# Replacements in a nanobody against a DUF1902 protein

The target was a DUF1902 domain-containing protein from Promicromonospora.

Target sequence: MTTYAVIAYQSEQRWTLHAVGVPGAIARAALLDDAESALRELLSRLTAEDADTIAIDLAPMPGPWGFD

Starting nanobody, numbered sequentially along the chain: EVQLVESGGGLVQPGGSLTLSCAASGFTSSIILTAWYRQAPGKKRELVAGIFSDGYTFYMDSVKGRFTISRDNAKNSVYLQMNSLRAEDTAVYYCAAISNPRNLRFDYWGQGTLVTVSS

Predicted structure:
């Protein structure tokens, strides 16, 4: 099972998810769950892994207020 | 550790253009995402645009179509081309970077460069 770190943000009322370390692994949808499902399918195709073996560690885009 | 330095800010007239630069040094191969933020007086700092290490770019609605982000890997620099500038674009602009895949936070920030759009 491969776990991917995914950065998520929302613009124009759509979620965009980008998997770290996989070029072109970007999915968009109006609902977060739909965007995640689309990304899982895309990662499966890009990496030749079974979608059932892919885990996503979803991290929302960090806010600008965090000079953390 | 990464250091970021912005440059290119200045005074421009409405409708004008300006290019900001963000020069990175240190362990720059670890950068996952470089983004531009801006903060106008009395307002919250807001995301403007970003570029991932794989070249994917994104823009907030307020600047889409007017601003373009790009990167020159040989110079370890990220650029923000700002066109059709408006008074509401007046702000201090910061570049920021995420480099830790286990903690997706903007840990590195530049000092900021001031852009004033005024007649």
């Amino acid at each position: 099972m491969t776990t991917y770190a995914v950065i998520a943000y929302q613009s124009e009322q759509r979620w965009t998810l980008h998997a770290v370390g996989v070029p072109g692994a970007i999915a968009r949808a109006a609902l977060l769950d739909d965007a995640e499902s689309a990304l899982r399918e895309l990662l499966s195709r890009l990496t030749a892994e079974d979608a059932d073996t892919i885990a996503i560690d979803l991290a929302p885009m960090p806010g600008p207020w965090g000079f953390d | 550790e990464v250091q970021l330095v912005e440059s290119g800010g200045g005074l421009v007239q409405p409708g004008g253009s300006l290019t900001l630069s963000c020069a990175a040094s240190g362990f720059t191969s670890s950068i996952i995402l470089t983004a531009w933020y801006r903060q106008a007086p009395g307002k919250k700092r807001e995301l403007v645009a970003g570029i991932f290490s794989d070249g994917y770019t994104f823009y907030m609605d307020s600047v889409k179509g007017r601003f373009t982000i790009s990167r020159d890997n040989a110079k370890n620099s990220v650029y923000l081309q700002m066109n059709s500038l408006r008074a509401e674009d007046t702000a201090v602009y910061y570049c920021a970077a995420i480099s830790n895949p286990r903690n997706l936070r903007f840990d590195y920030w530049g000092q900021g460069t001031l852009v004033t759009v005024s007649s």

All structures and binding outcomes were computed predictions, not measurements.

## Variant 1

Replacing two CDR3 residues, Ile98 to Pro and Asn100 to Asp, decreased predicted affinity relative to the starting design, which remained the reference. Ile98 had rested against target Pro62, while Asn100 had no consistent partner. The variant could not be placed reliably on the target. Proline may have distorted the loop, but the added charge could also have mattered.

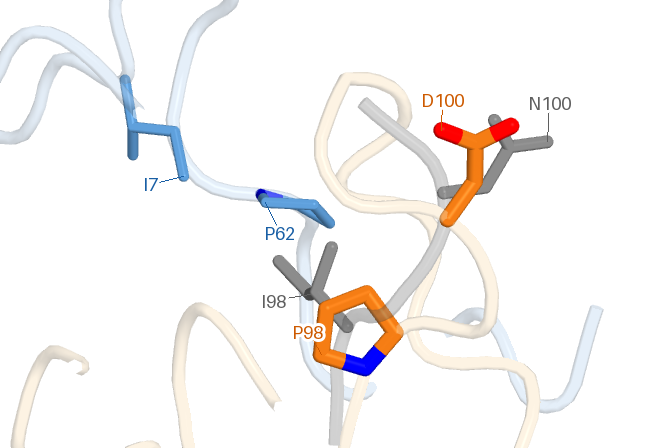
Ile98 to Pro and Asn100 to Asp on the earlier pose, near target Ile7 and Pro62, with old side chains gray, new ones orange and target residues blue. Dashes in these pictures mark polar contacts in a single prediction; the text goes by what most predictions agree on, which may be fewer bonds.

## Variant 2

Phe52 to Gln in CDR2, with Arg105 to Val in CDR3, scored below the reference. The Phe52 ring had lain against target Ile7 and His18, and Arg105 had only grazed target Pro62. With no dependable model of the new complex, the loss could not be assigned to either replacement.

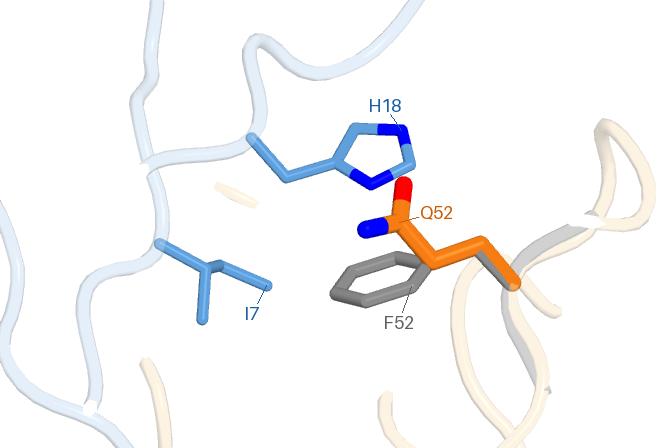
Phe52 to Gln on the earlier pose, beside target Ile7 and His18.

## Variant 3

For Asp54 to Asn in CDR2 and Arg105 to Gly, the predicted effect was negative. Asp54 had hydrogen-bonded to target His18 and contacted target Pro23, whereas Arg105 was marginal. The new binding mode was uncertain. A neutral amide may be a poorer partner for histidine than a carboxylate, and glycine may have loosened CDR3.

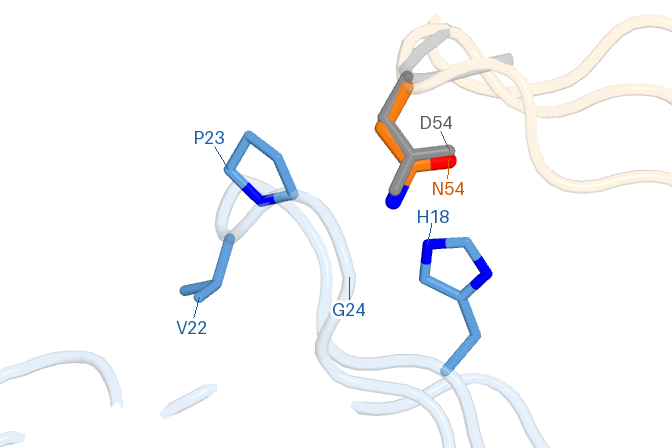
Asp54 to Asn on the earlier pose, with target His18, Val22, Pro23 and Gly24.

## Variant 4

Leu33 to Tyr in CDR1 and Tyr59 to Phe in CDR2 were together expected to reduce affinity. Leu33 had made a hydrophobic contact with target Met61, and Tyr59 had just reached target Ser11. No convincing arrangement emerged, perhaps because tyrosine was too bulky at 33, although the hydroxyl lost at 59 could have contributed.

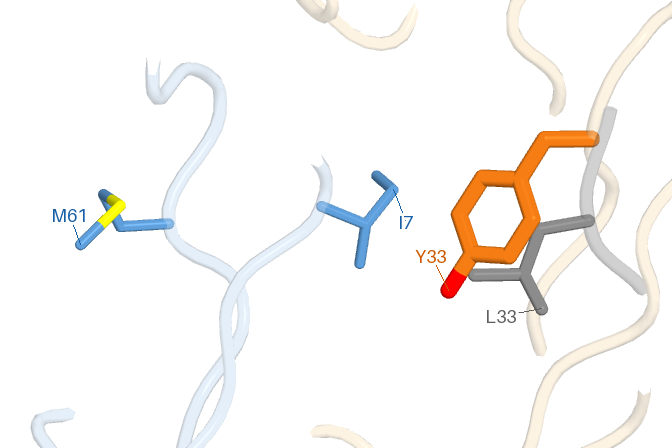
Leu33 to Tyr beside target Ile7 and Met61.

## Variant 5

With Phe52 to Ser and Arg105 to Gln, predicted affinity increased, and this variant became the reference. Where the ring had pressed on target Ile7 and His18, Ser52 only brushed them and target Val20. Gln105 had no stable contact.

The nanobody shifted. Its Asp54 left target Pro23 for target Val20 and Gly21, hydrogen-bonding to the glycine backbone, while framework Tyr37 lost its bond to the target Pro62 backbone and its contact with target Pro64. The smaller residue at 52 plausibly let CDR2 settle differently, though this pair did not isolate it.

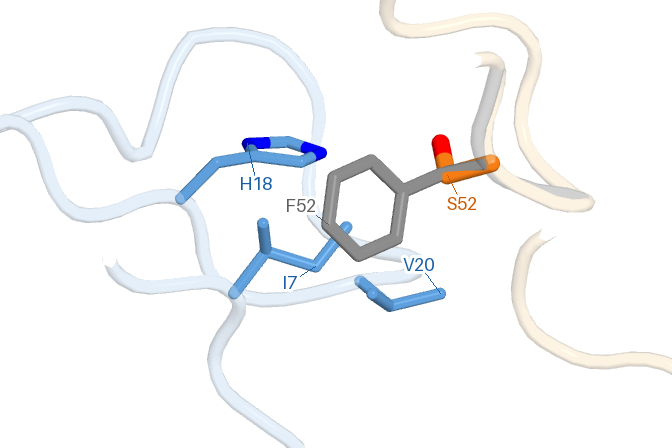
Phe52 to Ser, with the old binder overlaid on the new pose, near target Ile7, His18 and Val20.

## Variant 6

Phe58 to Asn in CDR2 and Leu104 to Ile in CDR3 scored far below the reference. Phe58 had covered target Ile7 and Tyr9, and Leu104 had lain against target Asp57 and Ala59. The variant found no reliable position. Trading an aromatic ring for a short amide probably removed useful hydrophobic contact, but isoleucine's different branching may also have fitted poorly.

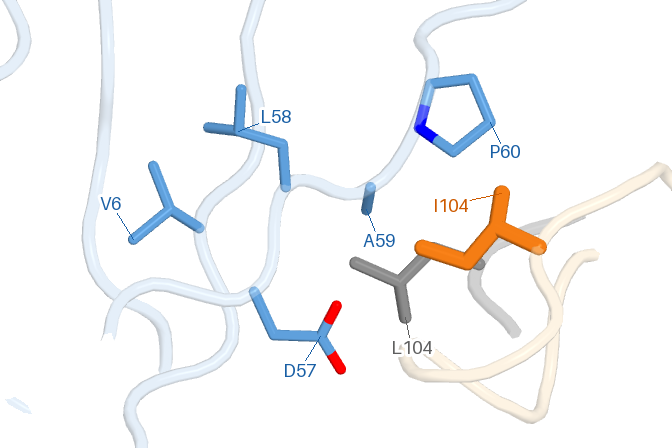
Leu104 to Ile near target Val6, Asp57, Leu58, Ala59 and Pro60.

## Variant 7

The predicted effect of Ser53 to Asp in CDR2 and Phe106 to Lys in CDR3 was strongly negative. Ser53 had lightly touched target Val20, and Phe106 had leaned on target Met61. The new contacts could not be resolved. Both replacements put a charge where the neighbor had been nonpolar, so the cost of shedding water was a possible cause.

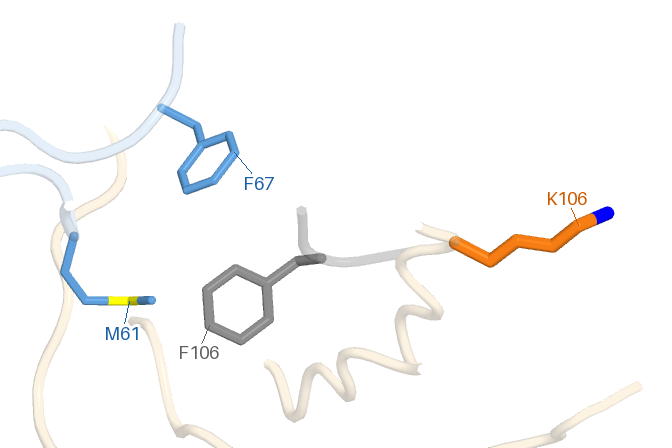
Phe106 to Lys on the earlier pose, with target Met61 and Phe67.

## Variant 8

Thr57 to Ile in CDR2 and Ser99 to Ala in CDR3 were expected to enhance affinity, and both were carried forward. Neither position held a consistent target contact before or after, so the contacts did not explain the gain.

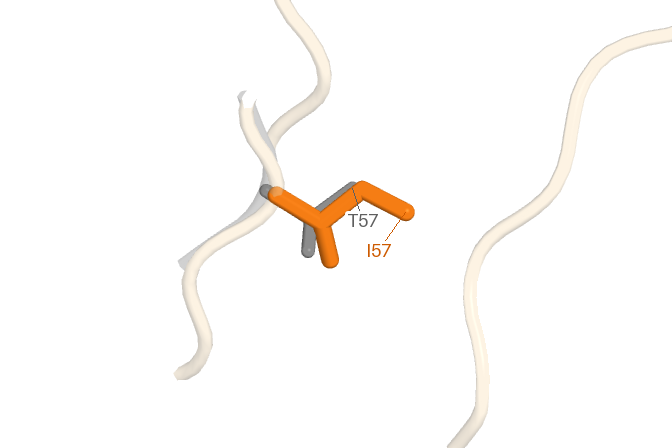
Thr57 to Ile, with no target residue close enough to be drawn.

## Variant 9

Ile32 to Asn in CDR1 sharply decreased predicted affinity. Ile32 had sat against target Val20, and the variant gave no trustworthy complex. Because asparagine is similar in size but polar, this single replacement suggested that the position needed a nonpolar side chain.

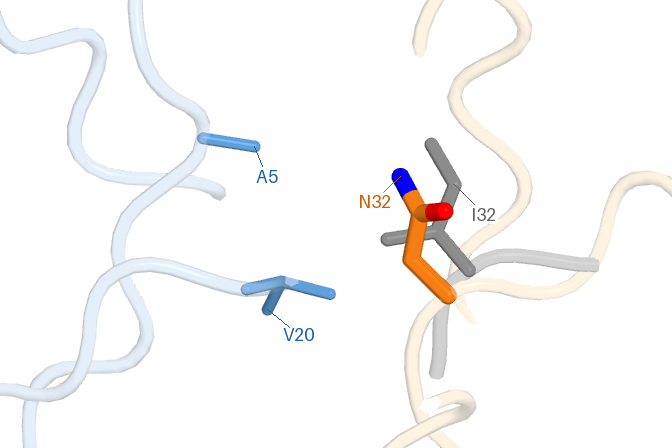
Ile32 to Asn near target Ala5 and Val20.

## Variant 10

Ser52 to Phe, a return to the starting residue, scored far below the reference. Serine had skimmed target Ile7 and Val20, whereas the ring again pressed on target Ile7 and His18, and the nanobody moved. Its Asp54 returned to target Pro23, losing target Val20 and the bond to the target Gly21 backbone, and its Leu33 lost target Ile7.

New contacts from binder Arg45 to target Pro64 and binder Tyr56 to target Thr16 did not compensate. The ring apparently made more contact itself while holding its neighbors away from better positions.

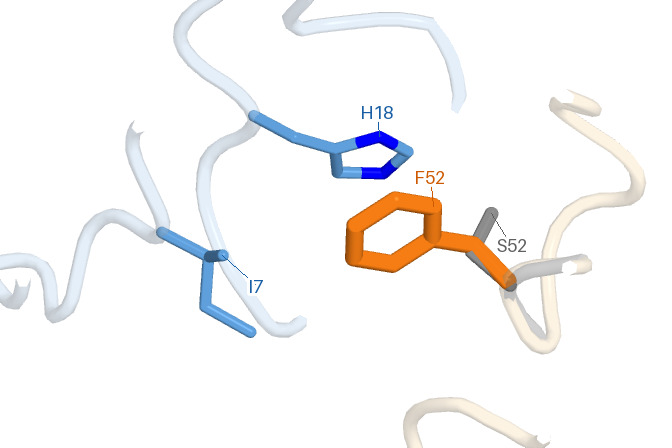
Ser52 to Phe, with the old binder overlaid on the new pose, beside target Ile7 and His18.

## Variant 11

Ser52 to Thr with Phe106 to Tyr left predicted affinity about the same, and the reference was kept. Thr52 met target Ile7 and Val20 more fully than serine had, while neither ring at 106 had a steady partner. In a shifted pose, binder Tyr56 gained target Ile7, and binder Ala96 and Ile98 gained target Pro62. However, binder Ile32 lost target Val20, and binder Leu104 lost target Ala5 and Asp57. Gains and losses seemed to cancel.

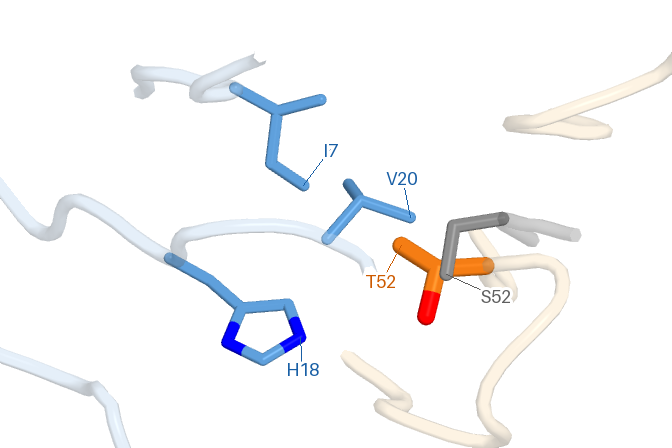
Ser52 to Thr among target Ile7, His18 and Val20.

## Variant 12

Gln105 to Arg, another return to a starting residue, had a positive predicted effect and entered the reference. Both side chains only grazed target Pro60, so direct contacts offered no explanation. Longer-range attraction to an acidic residue such as target Asp57 was one possibility.

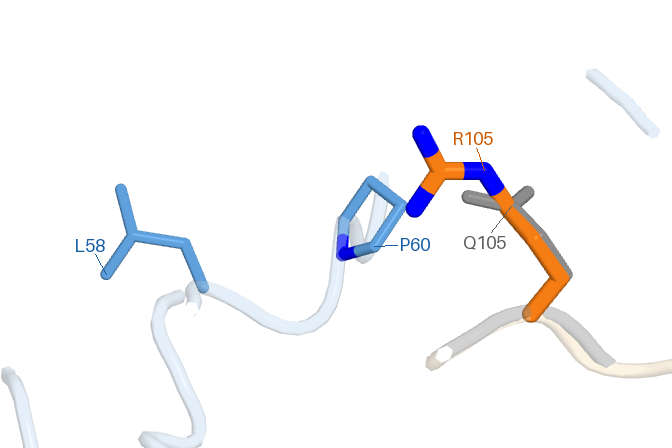
Gln105 to Arg near target Leu58 and Pro60.

## Variant 13

Leu33 to Tyr, now made alone, was expected to reduce affinity greatly. Leu33 had been nestled against target Ile7 and Met61, and with tyrosine the complex could not be modelled with confidence. In keeping with variant 4, this hydrophobic site seemed unable to accommodate a large ring with a polar tip.

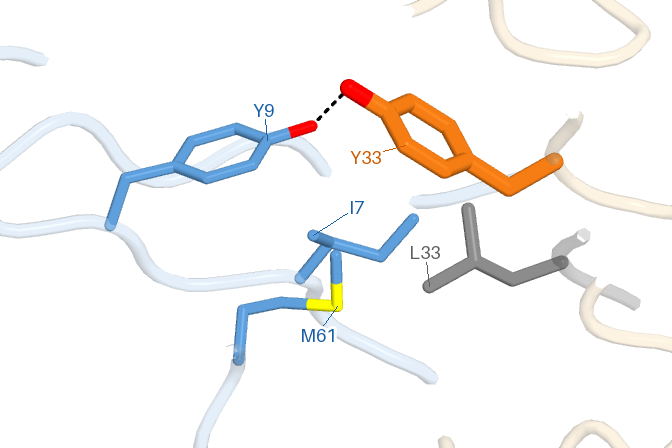
Leu33 to Tyr with target Ile7, Tyr9 and Met61.

## Variant 14

Leu33 to Val, combined with Pro101 to Val and Asp107 to His in CDR3, scored above the reference and took its place. Val33 kept the contacts with target Ile7 and Met61. Position 101 still had no regular partner, and His107, unlike the aspartate, just reached target Pro62.

The pose shifted, and framework contacts changed. Binder Tyr37 regained its bond to the target Pro62 backbone, and binder Lys44 met target Pro64 and Trp65. Binder Asp61 lost its packing against target Ser11 and its bond to the target Glu12 backbone, and binder Lys64 lost its bond to target Ser11. Closer engagement of the proline-rich target loop may have supplied the gain, but no single replacement could be credited.

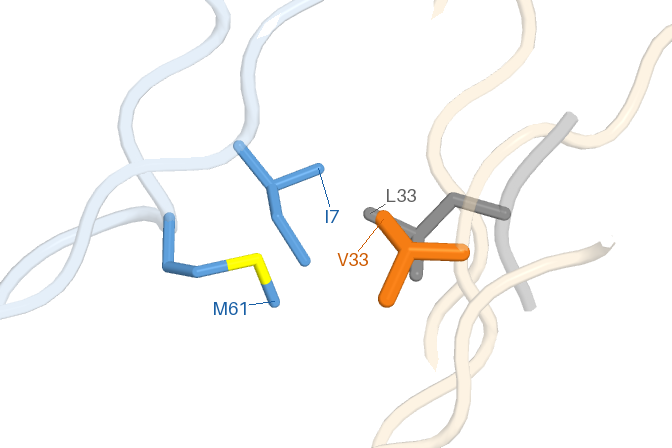
Leu33 to Val beside target Ile7 and Met61.

## Variant 15

After Tyr56 to Pro in CDR2 and Asn100 to Ser, predicted affinity decreased steeply. Tyr56 had spanned target Ile7, His18 and Ile26 and hydrogen-bonded to target Tyr9, while Asn100 had only brushed target Ala5 and Asp57. The variant's placement was unreliable. Proline, which offers neither an aromatic face nor a hydroxyl, was the likelier cause, though it was not tested alone.

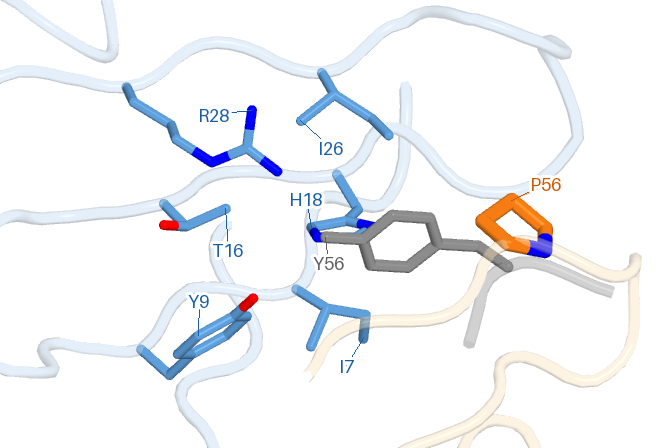
Tyr56 to Pro with target Ile7, Tyr9, Thr16, His18, Ile26 and Arg28.

## Variant 16

Ile32 to Phe with Val33 to Leu had a strongly negative predicted effect. Ile32 had by now made only glancing contacts with target Ala5, Ile7, Val20 and Ala59. Phe32 pressed on the last two, and Leu33 retained target Ile7 and Met61. Yet binder Lys44 and Arg45 lost contact with target Trp65, including the arginine's backbone-to-backbone hydrogen bond. Added bulk in CDR1 may have levered the framework away from that loop.

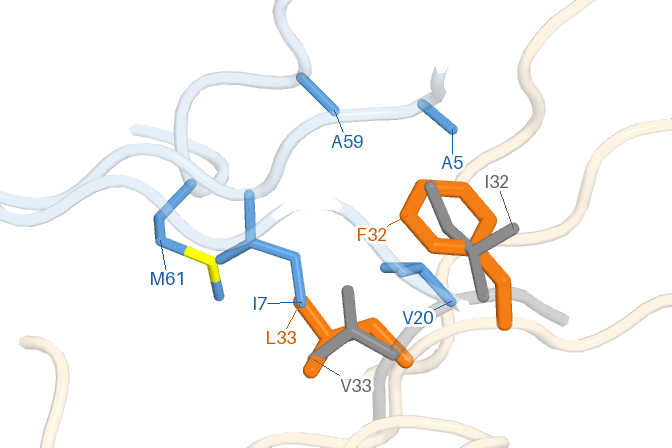
Ile32 to Phe and Val33 to Leu near target Ala5, Ile7, Val20, Ala59 and Met61.

## Variant 17

Together, Ser52 to Thr, Asp54 to Ala and Arg105 to Leu scored far below the reference. Ser52 had only skimmed target Ile7 and His18, but Asp54 had hydrogen-bonded to target His18 and the target Gly21 backbone. In this reference, Arg105 formed a salt bridge with target Asp57, bonded to the target Leu58 backbone and rested on target Ala59. No credible complex was obtained. Since threonine had been tolerated in variant 11, removal of the two charged side chains was the more probable cause.

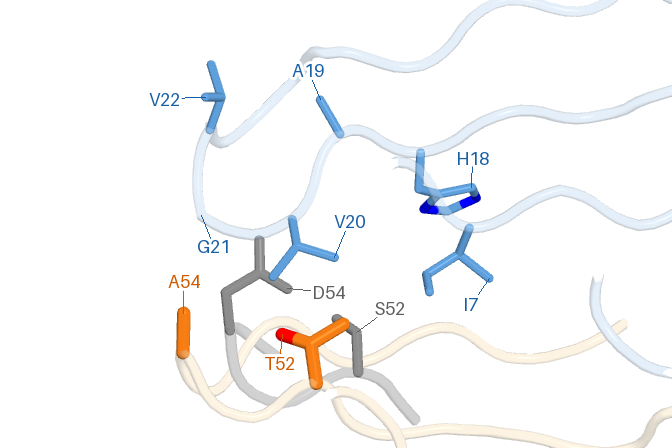
Asp54 to Ala and Ser52 to Thr with target Ile7, His18, Ala19, Val20, Gly21 and Val22.

## Final design

Variant 14 was the best overall, with a confidently modelled interface and predicted affinity far above that of the start. It carried Leu33 to Val, Phe52 to Ser, Thr57 to Ile, Ser99 to Ala, Pro101 to Val and Asp107 to His.

Final sequence: EVQLVESGGGLVQPGGSLTLSCAASGFTSSIIVTAWYRQAPGKKRELVAGISSDGYIFYMDSVKGRFTISRDNAKNSVYLQMNSLRAEDTAVYYCAAIANVRNLRFHYWGQGTLVTVSS

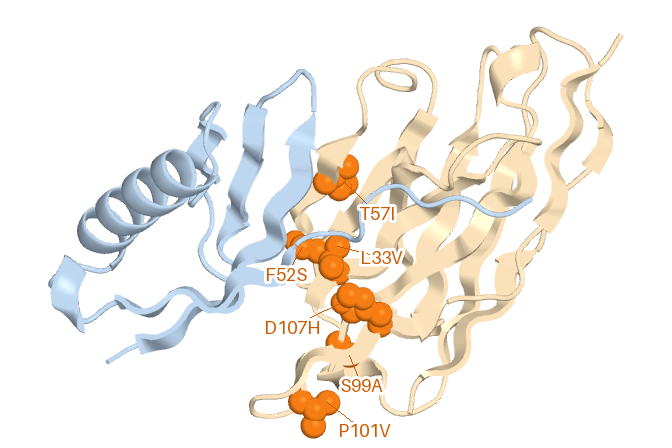
The final complex, with the target pale blue, the binder pale orange and side chains that differ from the start as orange spheres.

## What this target wants from a binder

The predictions favored hydrophobic cover over target Ile7, Tyr9 and Met61, supplied by the binder's aromatic Tyr56 and Phe58 and its nonpolar Val33, Leu47, Met60 and Ile98. Fit appeared to matter more than bulk: isoleucine at binder position 32, valine or leucine at 33, and serine or possibly threonine at 52.

Around that patch, the models favored binder Asp54 bonding to target His18 and Gly21, and binder Arg105 pairing with target Asp57. The framework's Tyr37, Gln39, Lys44, Arg45 and Trp109 held the target loop from Pro62 to Phe67 through packing and bonds to its backbone, although none of them was varied.

Single replacements argued against a polar residue at binder position 32 and large rings at 33 or 52. Less directly, combined replacements suggested that predicted affinity suffers from removing the rings at 56 or 58, removing the charged side chains at 54 and 105, adding charge at 53 or 106, or placing proline at a contacting loop position.